Q: The target is a rubrerythrin diiron-binding domain-containing protein from Chloroflexota: MDLQDVLLQGMKLETDGRKFYMSMMEMMTDAGTQAMFTQLASDEEDHYKFIKRQYDALGEGKGWSLIPEMLLVDAIDAVSVVFPPEKQVLSELPSNPSEEDALLFALAIEDKSFKLYYNSAGIAKDPAAKKLFMQLAGAEQTHFEVLMQRYESRFGYLR

The starting minibinder is: KMSKEDKLDALFAILNSDDEDASGKLYDISSSIDFSDFDDDEFASEAKEYFKENPNKKAIRQLWFFLFSNEGLKPVLKKLV

The predicted pose of the binder on its target:
């Protein structure tokens, strides 16, 4: 798998994730859950900008960069390049999701992103690329943990 | 080769570890240990019984991550919710 294609797929996952979190923030009624989705959407936007900058740098022949971008870049138009997704994440969510449905779907989104980045780190030969993908995988794991803590506080576990 | 009990022992050891890379280990273990001999109800029951005796909220969240990451056991989540 070409690591530039991974960056494109990452941008799509981050864009889809941000769109999902903004939609759920508008649909949910619990203030704590809304605040969490707002923060997750902001994080996804930041991840998109970081990935987009790296993608553009490779297209300009500049190589891989480890430096976390300050997240004050100008708005970047979404890339319209369509890759067939293995799953249509937003189309698989019920039209009127419960808070529990939204959290379970969010966990699936974060797991998918983790897999993409973790596998990409495993195949990357450039140490900077490997570290970048491990950092992204770690960020997605943090999102998974935040969602799980919210799920536990609202619904419990092992019911 | 590995009994179901041995597979669960290996999994639970990772779930209870304090390693910062536990998520990677949980993702990797599904490629090195074959859990396909578990029925979904059987796995859910074993996990519930284990954590009834060994309460650990962090380890339970790690279990959820493992189940999301292991396609063959992903249906187990429906038995826990």
């Amino acid at each position: 798998m070409d690591l530039q294609d991974v960056l494109l797929q990452g941008m799509k996952l981050e864009t889809d994730g941000r769109k999902f979190y903004m939609s759920m923030m508008e649909m949910m009624t619990d203030a704590g859950t809304q605040a969490m989705f707002t923060q997750l959407a902001s994080d996804e936007e930041d991840h998109y900008k970081f990935i987009k900058r790296q993608y553009d740098a490779l297209g300009e022949g500049k190589g891989w960069s480890l430096i976390p971008e300050m997240l004050l870049v100008d708005a970047i138009d979404a890339v319209s390049v369509v890759f067939p997704p293995e799953k249509q994440v937003l189309s698989e969510l019920p039209s009127n999701p419960s808070e529990e449905d939204a959290l379970l779907f969010a966990l699936a989104i974060e797991d998918k992103s983790f897999k993409l980045y973790y596998n990409s780190a495993g195949i990357a030969k450039d140490p900077a690329a490997k570290k970048l993908f491990m950092q992204l995988a770690g960020a997605e794991q943090t999102h998974f943990e935040v969602l799980m803590q919210r799920y536990e506080s609202r619904f419990g576990y092992l019911r | 080769k590995m009994s179901k009990e041995d597979k669960l022992d290996a999994l639970f050891a990772i779930l209870n570890s304090d390693d910062e890379d536990a998520s990677g280990k949980l993702y990797d273990i599904s490629s090195s240990i074959d859990f396909s001999d578990f029925d979904d109800d059987e796995f859910a029951s074993e996990a519930k019984e284990y954590f009834k005796e060994n309460p650990n909220k962090k380890a339970i969240r790690q279990l959820w991550f493992f189940l999301f990451s292991n396609e063959g056991l992903k249906p187990v989540l429906k038995k826990l919710v």

A: Every structure and outcome here is a model's prediction, not a measurement.

Q: In terms of binding, is S69N an improvement or a regression over the starting sequence?

A: A predicted regression. On helix 4 of the binder, Asn69 keeps serine's hydrogen bond to target Asp111 and adds contact with target Lys115, so the contacts don't explain the loss. The start remains the parent sequence.

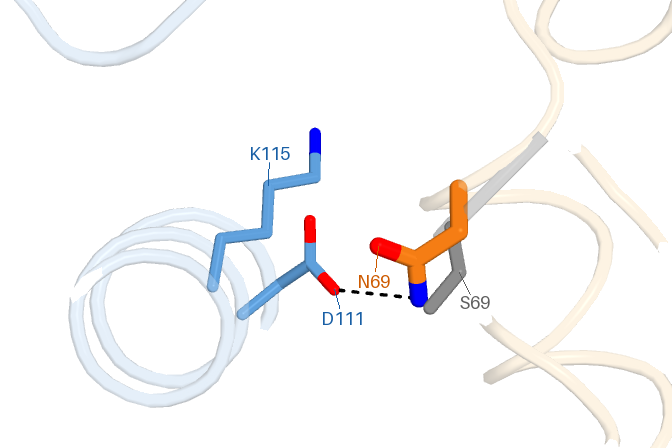
S69N beside target Asp111 and Lys115, with the old side chain gray, the new one orange and target residues blue. These views use one predicted model apiece and draw its polar contacts as dashes; only those that persist from model to model count as bonds in the text.

Q: Would W64F+S69N+V81I outcompete the parent sequence for the target?

A: Yes, it is predicted to. In helix 4, Phe64 keeps tryptophan's contact with target Met148 but trades Leu104 and Tyr151 for Tyr157. The binder's terminal Ile81 now covers Leu104 and Tyr151, where valine only grazes the surface. Binder Asn69 rests against target Lys115 without the Asp111 bond, and binder Gln62 and Leu80 gain hydrogen bonds. No substitution earns sole credit, and all three enter the parent sequence.

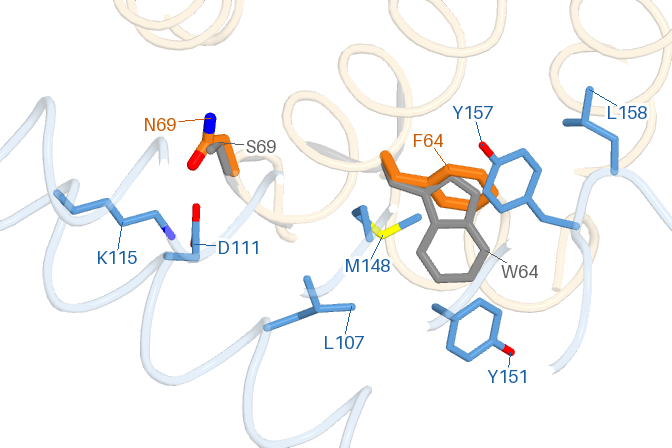
W64F and S69N with target residues including Asp111, Lys115, Met148 and Tyr157.

Q: Is binding diminished in the I60L+K79P+I81N variant?

A: Yes, predicted binding is greatly diminished. Leu60 in helix 4 retains contact with target Tyr157 and Leu158, but polar Asn81 lets go of target Leu104 and Tyr151, and the pose shifts. Pro79 loses a faint contact with target Arg159 and may distort the binder's helix 5.

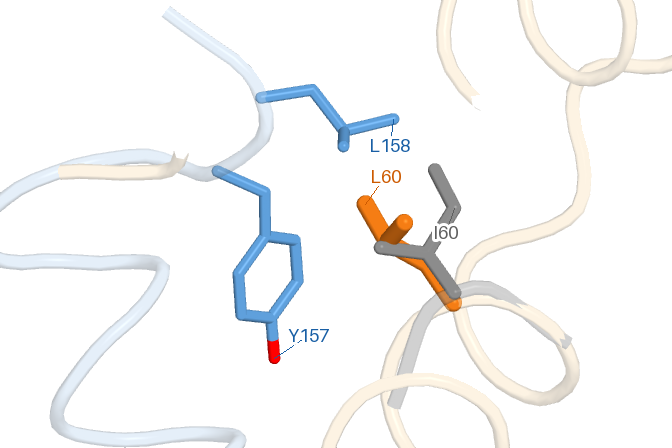
I60L beside target Tyr157 and Leu158.

Q: Does I60Y make this a better or a worse binder?

A: A far worse one, as modelled. Binder Ile60 sits against Tyr157 and Leu158 in a target loop. Tyrosine may be too bulky there, but the variant cannot be placed reliably, so its contacts are unknown.

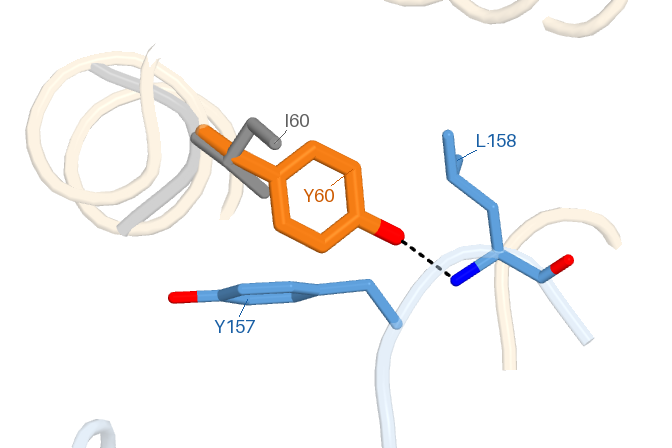
I60Y with target Tyr157 and Leu158.

Q: Is S23T+I81W an improvement or a regression?

A: A large predicted regression. In helix 2, Thr23 still touches target Phe114 and Gln141 but lacks serine's hydrogen bond to Gln141. Trp81 meets target Leu104 and Tyr151 as isoleucine does, while binder Lys48 loses its bond to the backbone of target Arg159. The lost bonds or tryptophan's bulk could be responsible.

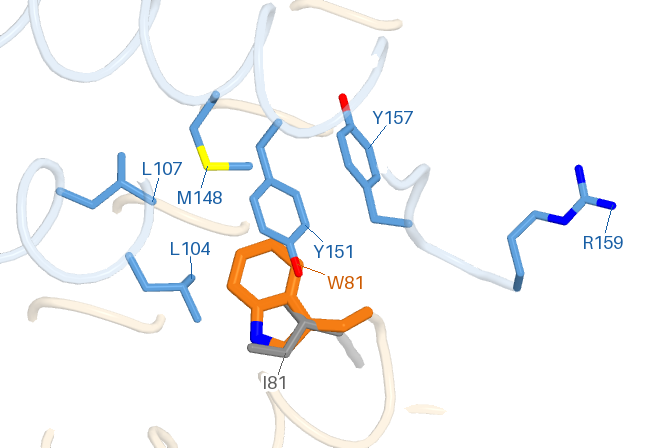
I81W among target residues including Leu104, Tyr151 and Arg159.

Q: Would I29F outcompete the parent sequence?

A: Yes, the prediction suggests it would. Neither side chain at this helix 2 position steadily touches the target, and binder Ser23 loses contact with target Phe114, so the interface offers no explanation. The ring may improve the binder's own packing. I29F is carried forward.

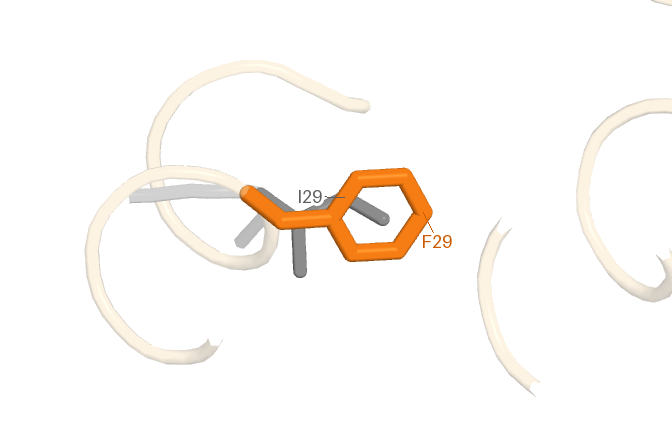
I29F, with no target residue close enough to draw.

Q: Is binding diminished in D6E+G24F?

A: No, predicted binding is enhanced. Gly24 in helix 2 offers only a backbone hydrogen bond to target Tyr118, whereas Phe24 spreads over target Phe114, Tyr118, Met134, Ala137 and Gly138. Position 6, in helix 1, makes no lasting contact either way. Burying that nonpolar patch is the likelier cause, though neither substitution is tested alone. Both join the parent sequence.

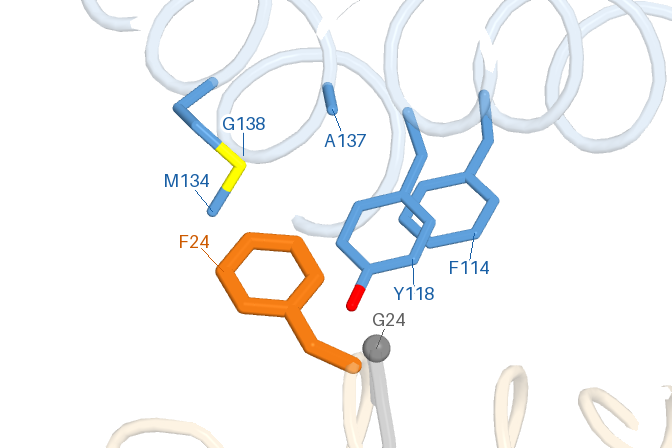
G24F with target Phe114, Tyr118, Met134, Ala137 and Gly138.

Q: Does K48Q+F64R give a better or a worse binder?

A: A much worse one, by prediction. Gln48 in helix 3 drops lysine's hydrogen bond to the backbone of target Arg159. Arg64 keeps target Met148 and forms a salt bridge with Glu152, but leaves Tyr157. Binder Phe51 and Lys57 also lose contacts. The new charge pair may be poor compensation for an aromatic ring on this largely nonpolar surface.

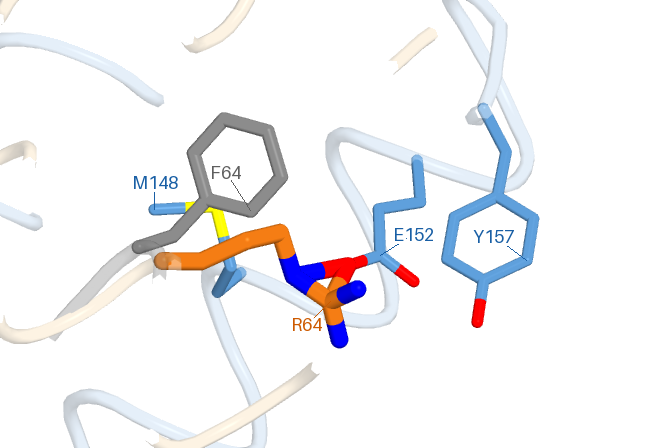
F64R with target Met148, Glu152 and Tyr157.

Q: In terms of binding, is F24Y an improvement or a regression?

A: Neither; it is predicted to perform on par. Binder Tyr24 holds target Phe114, Tyr118 and Met134 while giving up Ala137 and Gly138, which suggests that either ring covers enough of the patch. Phe24 stays.

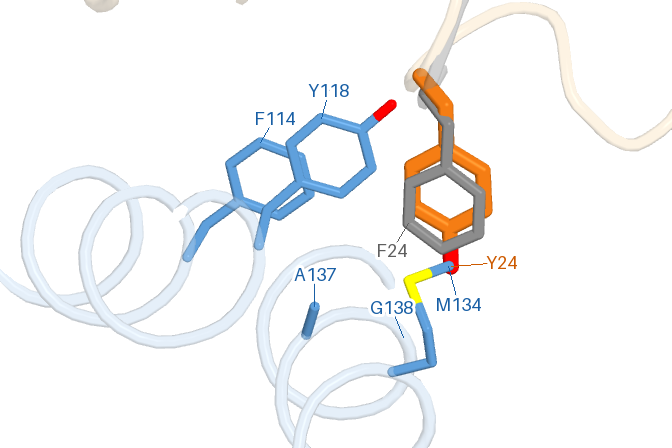
F24Y with target Phe114, Tyr118, Met134, Ala137 and Gly138.

Q: Would R61F+F64Y+I81S outcompete the parent sequence?

A: No, it is expected to lose badly. In helix 4, Phe61 still lies against target Met148 and Gln149 but cannot form arginine's salt bridges with Glu145 and Glu152. Tyr64 loses target Tyr157, and small, polar Ser81 abandons target Leu104 and Tyr151. Lost charge pairing and lost hydrophobic contact could both contribute.

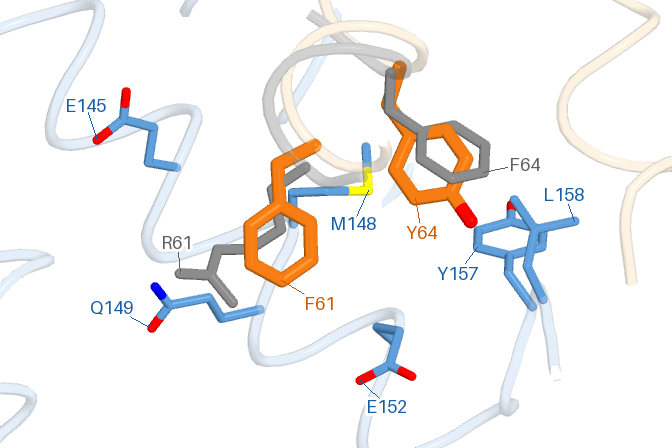
R61F and F64Y with target residues including Glu145, Met148, Glu152 and Tyr157.

Q: Is binding diminished in F64W+K79Y?

A: No, modelled binding is undiminished. Trp64 keeps target Met148 and exchanges Tyr157 for Leu104, Leu107 and Tyr151, while Tyr79 loses lysine's brush with target Arg159. Binder Arg61 loses a salt bridge, and binder Asn69 and Leu80 lose backbone hydrogen bonds, perhaps offsetting the broader packing. The parent sequence stays.

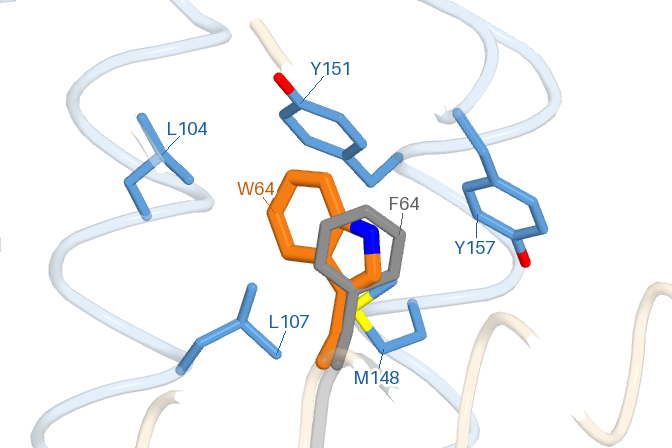
F64W with target Leu104, Leu107, Met148, Tyr151 and Tyr157.

Q: Does Y27P+F51L+F65E turn this into a better or a worse binder?

A: A far worse binder in the prediction, with no dependable bound arrangement. In the parent sequence, Tyr27 lies across target Phe114, Lys115, Tyr118 and Asn119, Phe51 meets target Leu158, and Phe65 covers target Phe114, Gln141 and Phe144. All three binder rings are removed, proline may disrupt helix 2, and glutamate probably suits those target phenylalanines poorly.

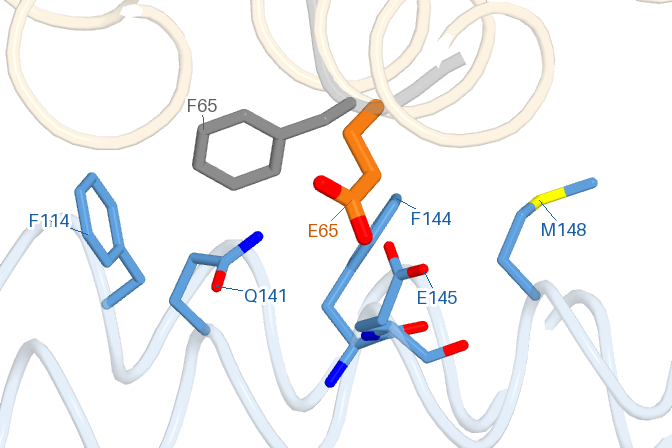
F65E, laid onto the parent sequence's pose, with target residues including Phe114, Gln141 and Phe144.

Q: Is F65V+F68Y an improvement or a regression?

A: A severe computed regression. Both positions are in the binder's helix 4, where Phe68 nestles among target Leu107, Ala108, Asp111 and Phe144. An added hydroxyl may not fit there, and valine may leave the space of binder Phe65 underfilled. The variant's placement is too uncertain to check either idea.

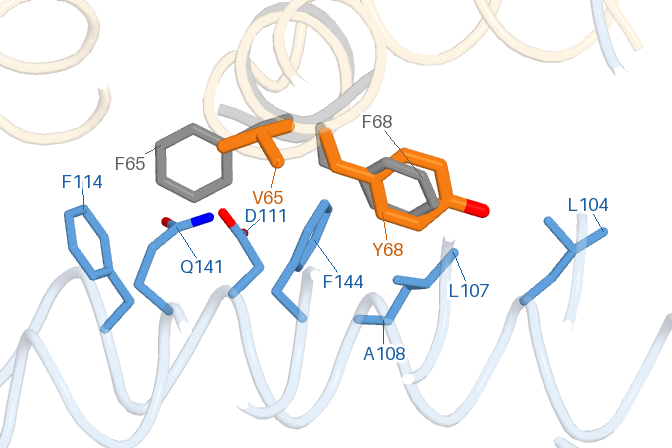
F65V and F68Y with target residues including Leu107, Ala108, Phe114 and Phe144.

Q: Would D28S+N69D outcompete the parent sequence?

A: No, it is predicted to lose by a wide margin. Asp28 in helix 2 hydrogen-bonds to target Tyr118, which Ser28 scarcely reaches. Asp69 replaces a hydrogen bond to target Asp111 with a nearby like charge. Repulsion is a plausible cause, though it can't be separated from the loss at Tyr118.

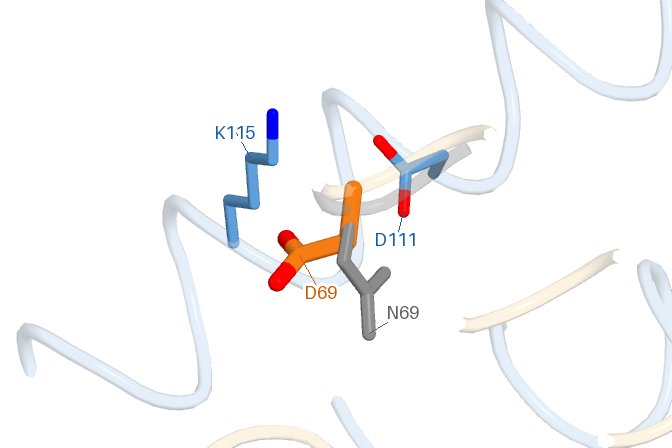
N69D beside target Asp111 and Lys115.

Q: Is binding diminished in F68N?

A: Yes, sharply, according to the prediction. Binder Asn68 keeps target Phe144 and hydrogen-bonds to the backbone of Leu107, but the ring's packing against Leu107, Ala108 and Asp111 is gone. This lone substitution suggests that the site needs nonpolar bulk more than a hydrogen bond.

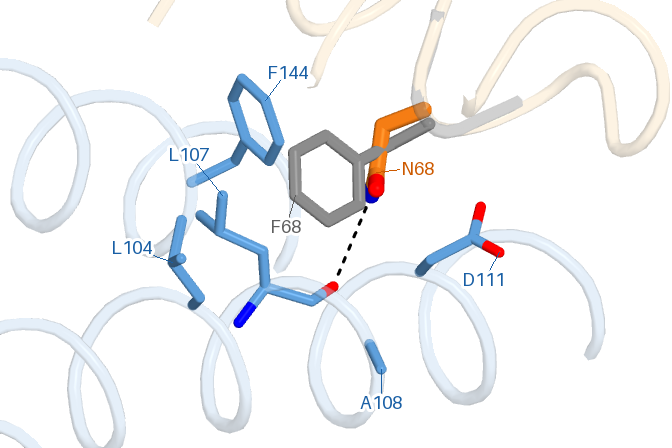
F68N with target Leu104, Leu107, Ala108, Asp111 and Phe144.

Q: Does N69S make a better or a worse binder?

A: A worse one, as computed. Ser69 bonds to target Asp111 and Lys115 just as asparagine does, although binder Phe68 loses contact with Asp111. Serine is favored in the starting sequence and asparagine here, so the preference seems to depend on the other substitutions.

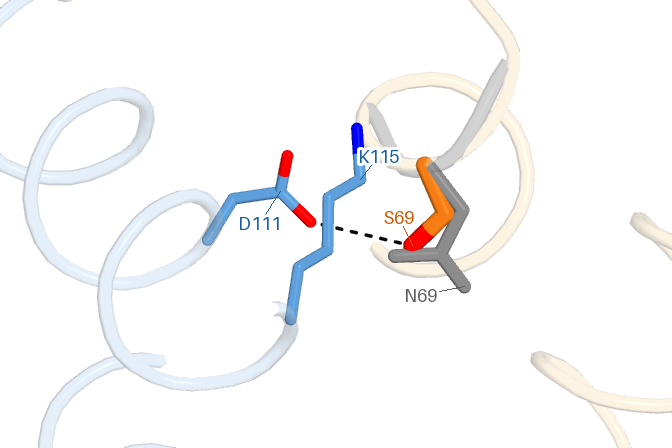
N69S beside target Asp111 and Lys115.

Q: Is E46A an improvement or a regression?

A: Neither; predicted binding is comparable. This helix 3 position has no stable target contact with either side chain, and binder Tyr27 loses its packing against target Asn119 at no evident cost. The parent sequence is retained.

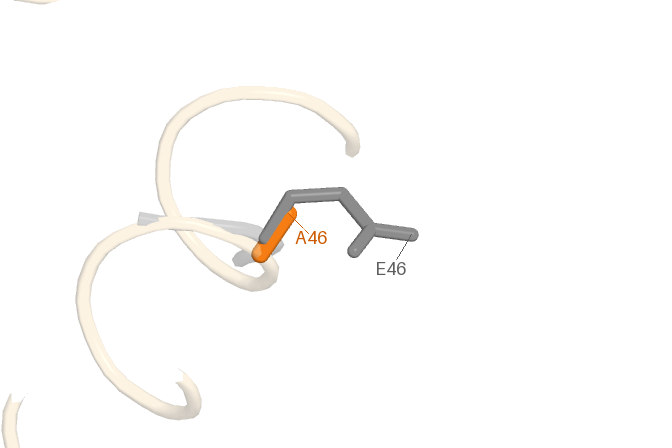
E46A, with no target residue near enough to show.

Q: Which design is best overall?

A: The one carrying D6E+G24F+I29F+W64F+S69N+V81I, which has a confidently modelled interface and is predicted to bind far better than the start: KMSKEEKLDALFAILNSDDEDASFKLYDFSSSIDFSDFDDDEFASEAKEYFKENPNKKAIRQLFFFLFNNEGLKPVLKKLI

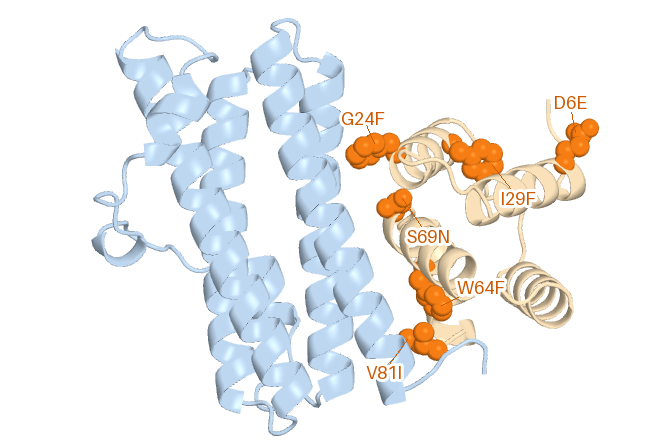
The final complex, with the target pale blue, the binder pale orange and side chains that differ from the start as orange spheres.

Q: What does this target want from a binder?

A: The predictions favor broad nonpolar coverage from binder helices 2 and 4. That means phenylalanine or tyrosine at 24 for the target's Phe114, Tyr118 and Met134 patch, phenylalanine at 68 by target Leu107 and Phe144, and phenylalanine or tryptophan at 64 over target Met148. Isoleucine suits 60, against the target loop. Binder Tyr27, Phe65 and Ile81 also look worth keeping, though that evidence comes from combined substitutions.

Around this core, the favored design pairs binder Arg61 with target Glu145 and Glu152, and keeps hydrogen bonds from binder Ser23, Asp28, Lys48 and Asn69. Binder Phe29 appears to help indirectly.

The predictions disfavor tyrosine at 60 and asparagine at 68. Less directly, they argue against charges at 64 or 65, an acid facing target Asp111, polar or oversized residues at 81, and proline within the helices.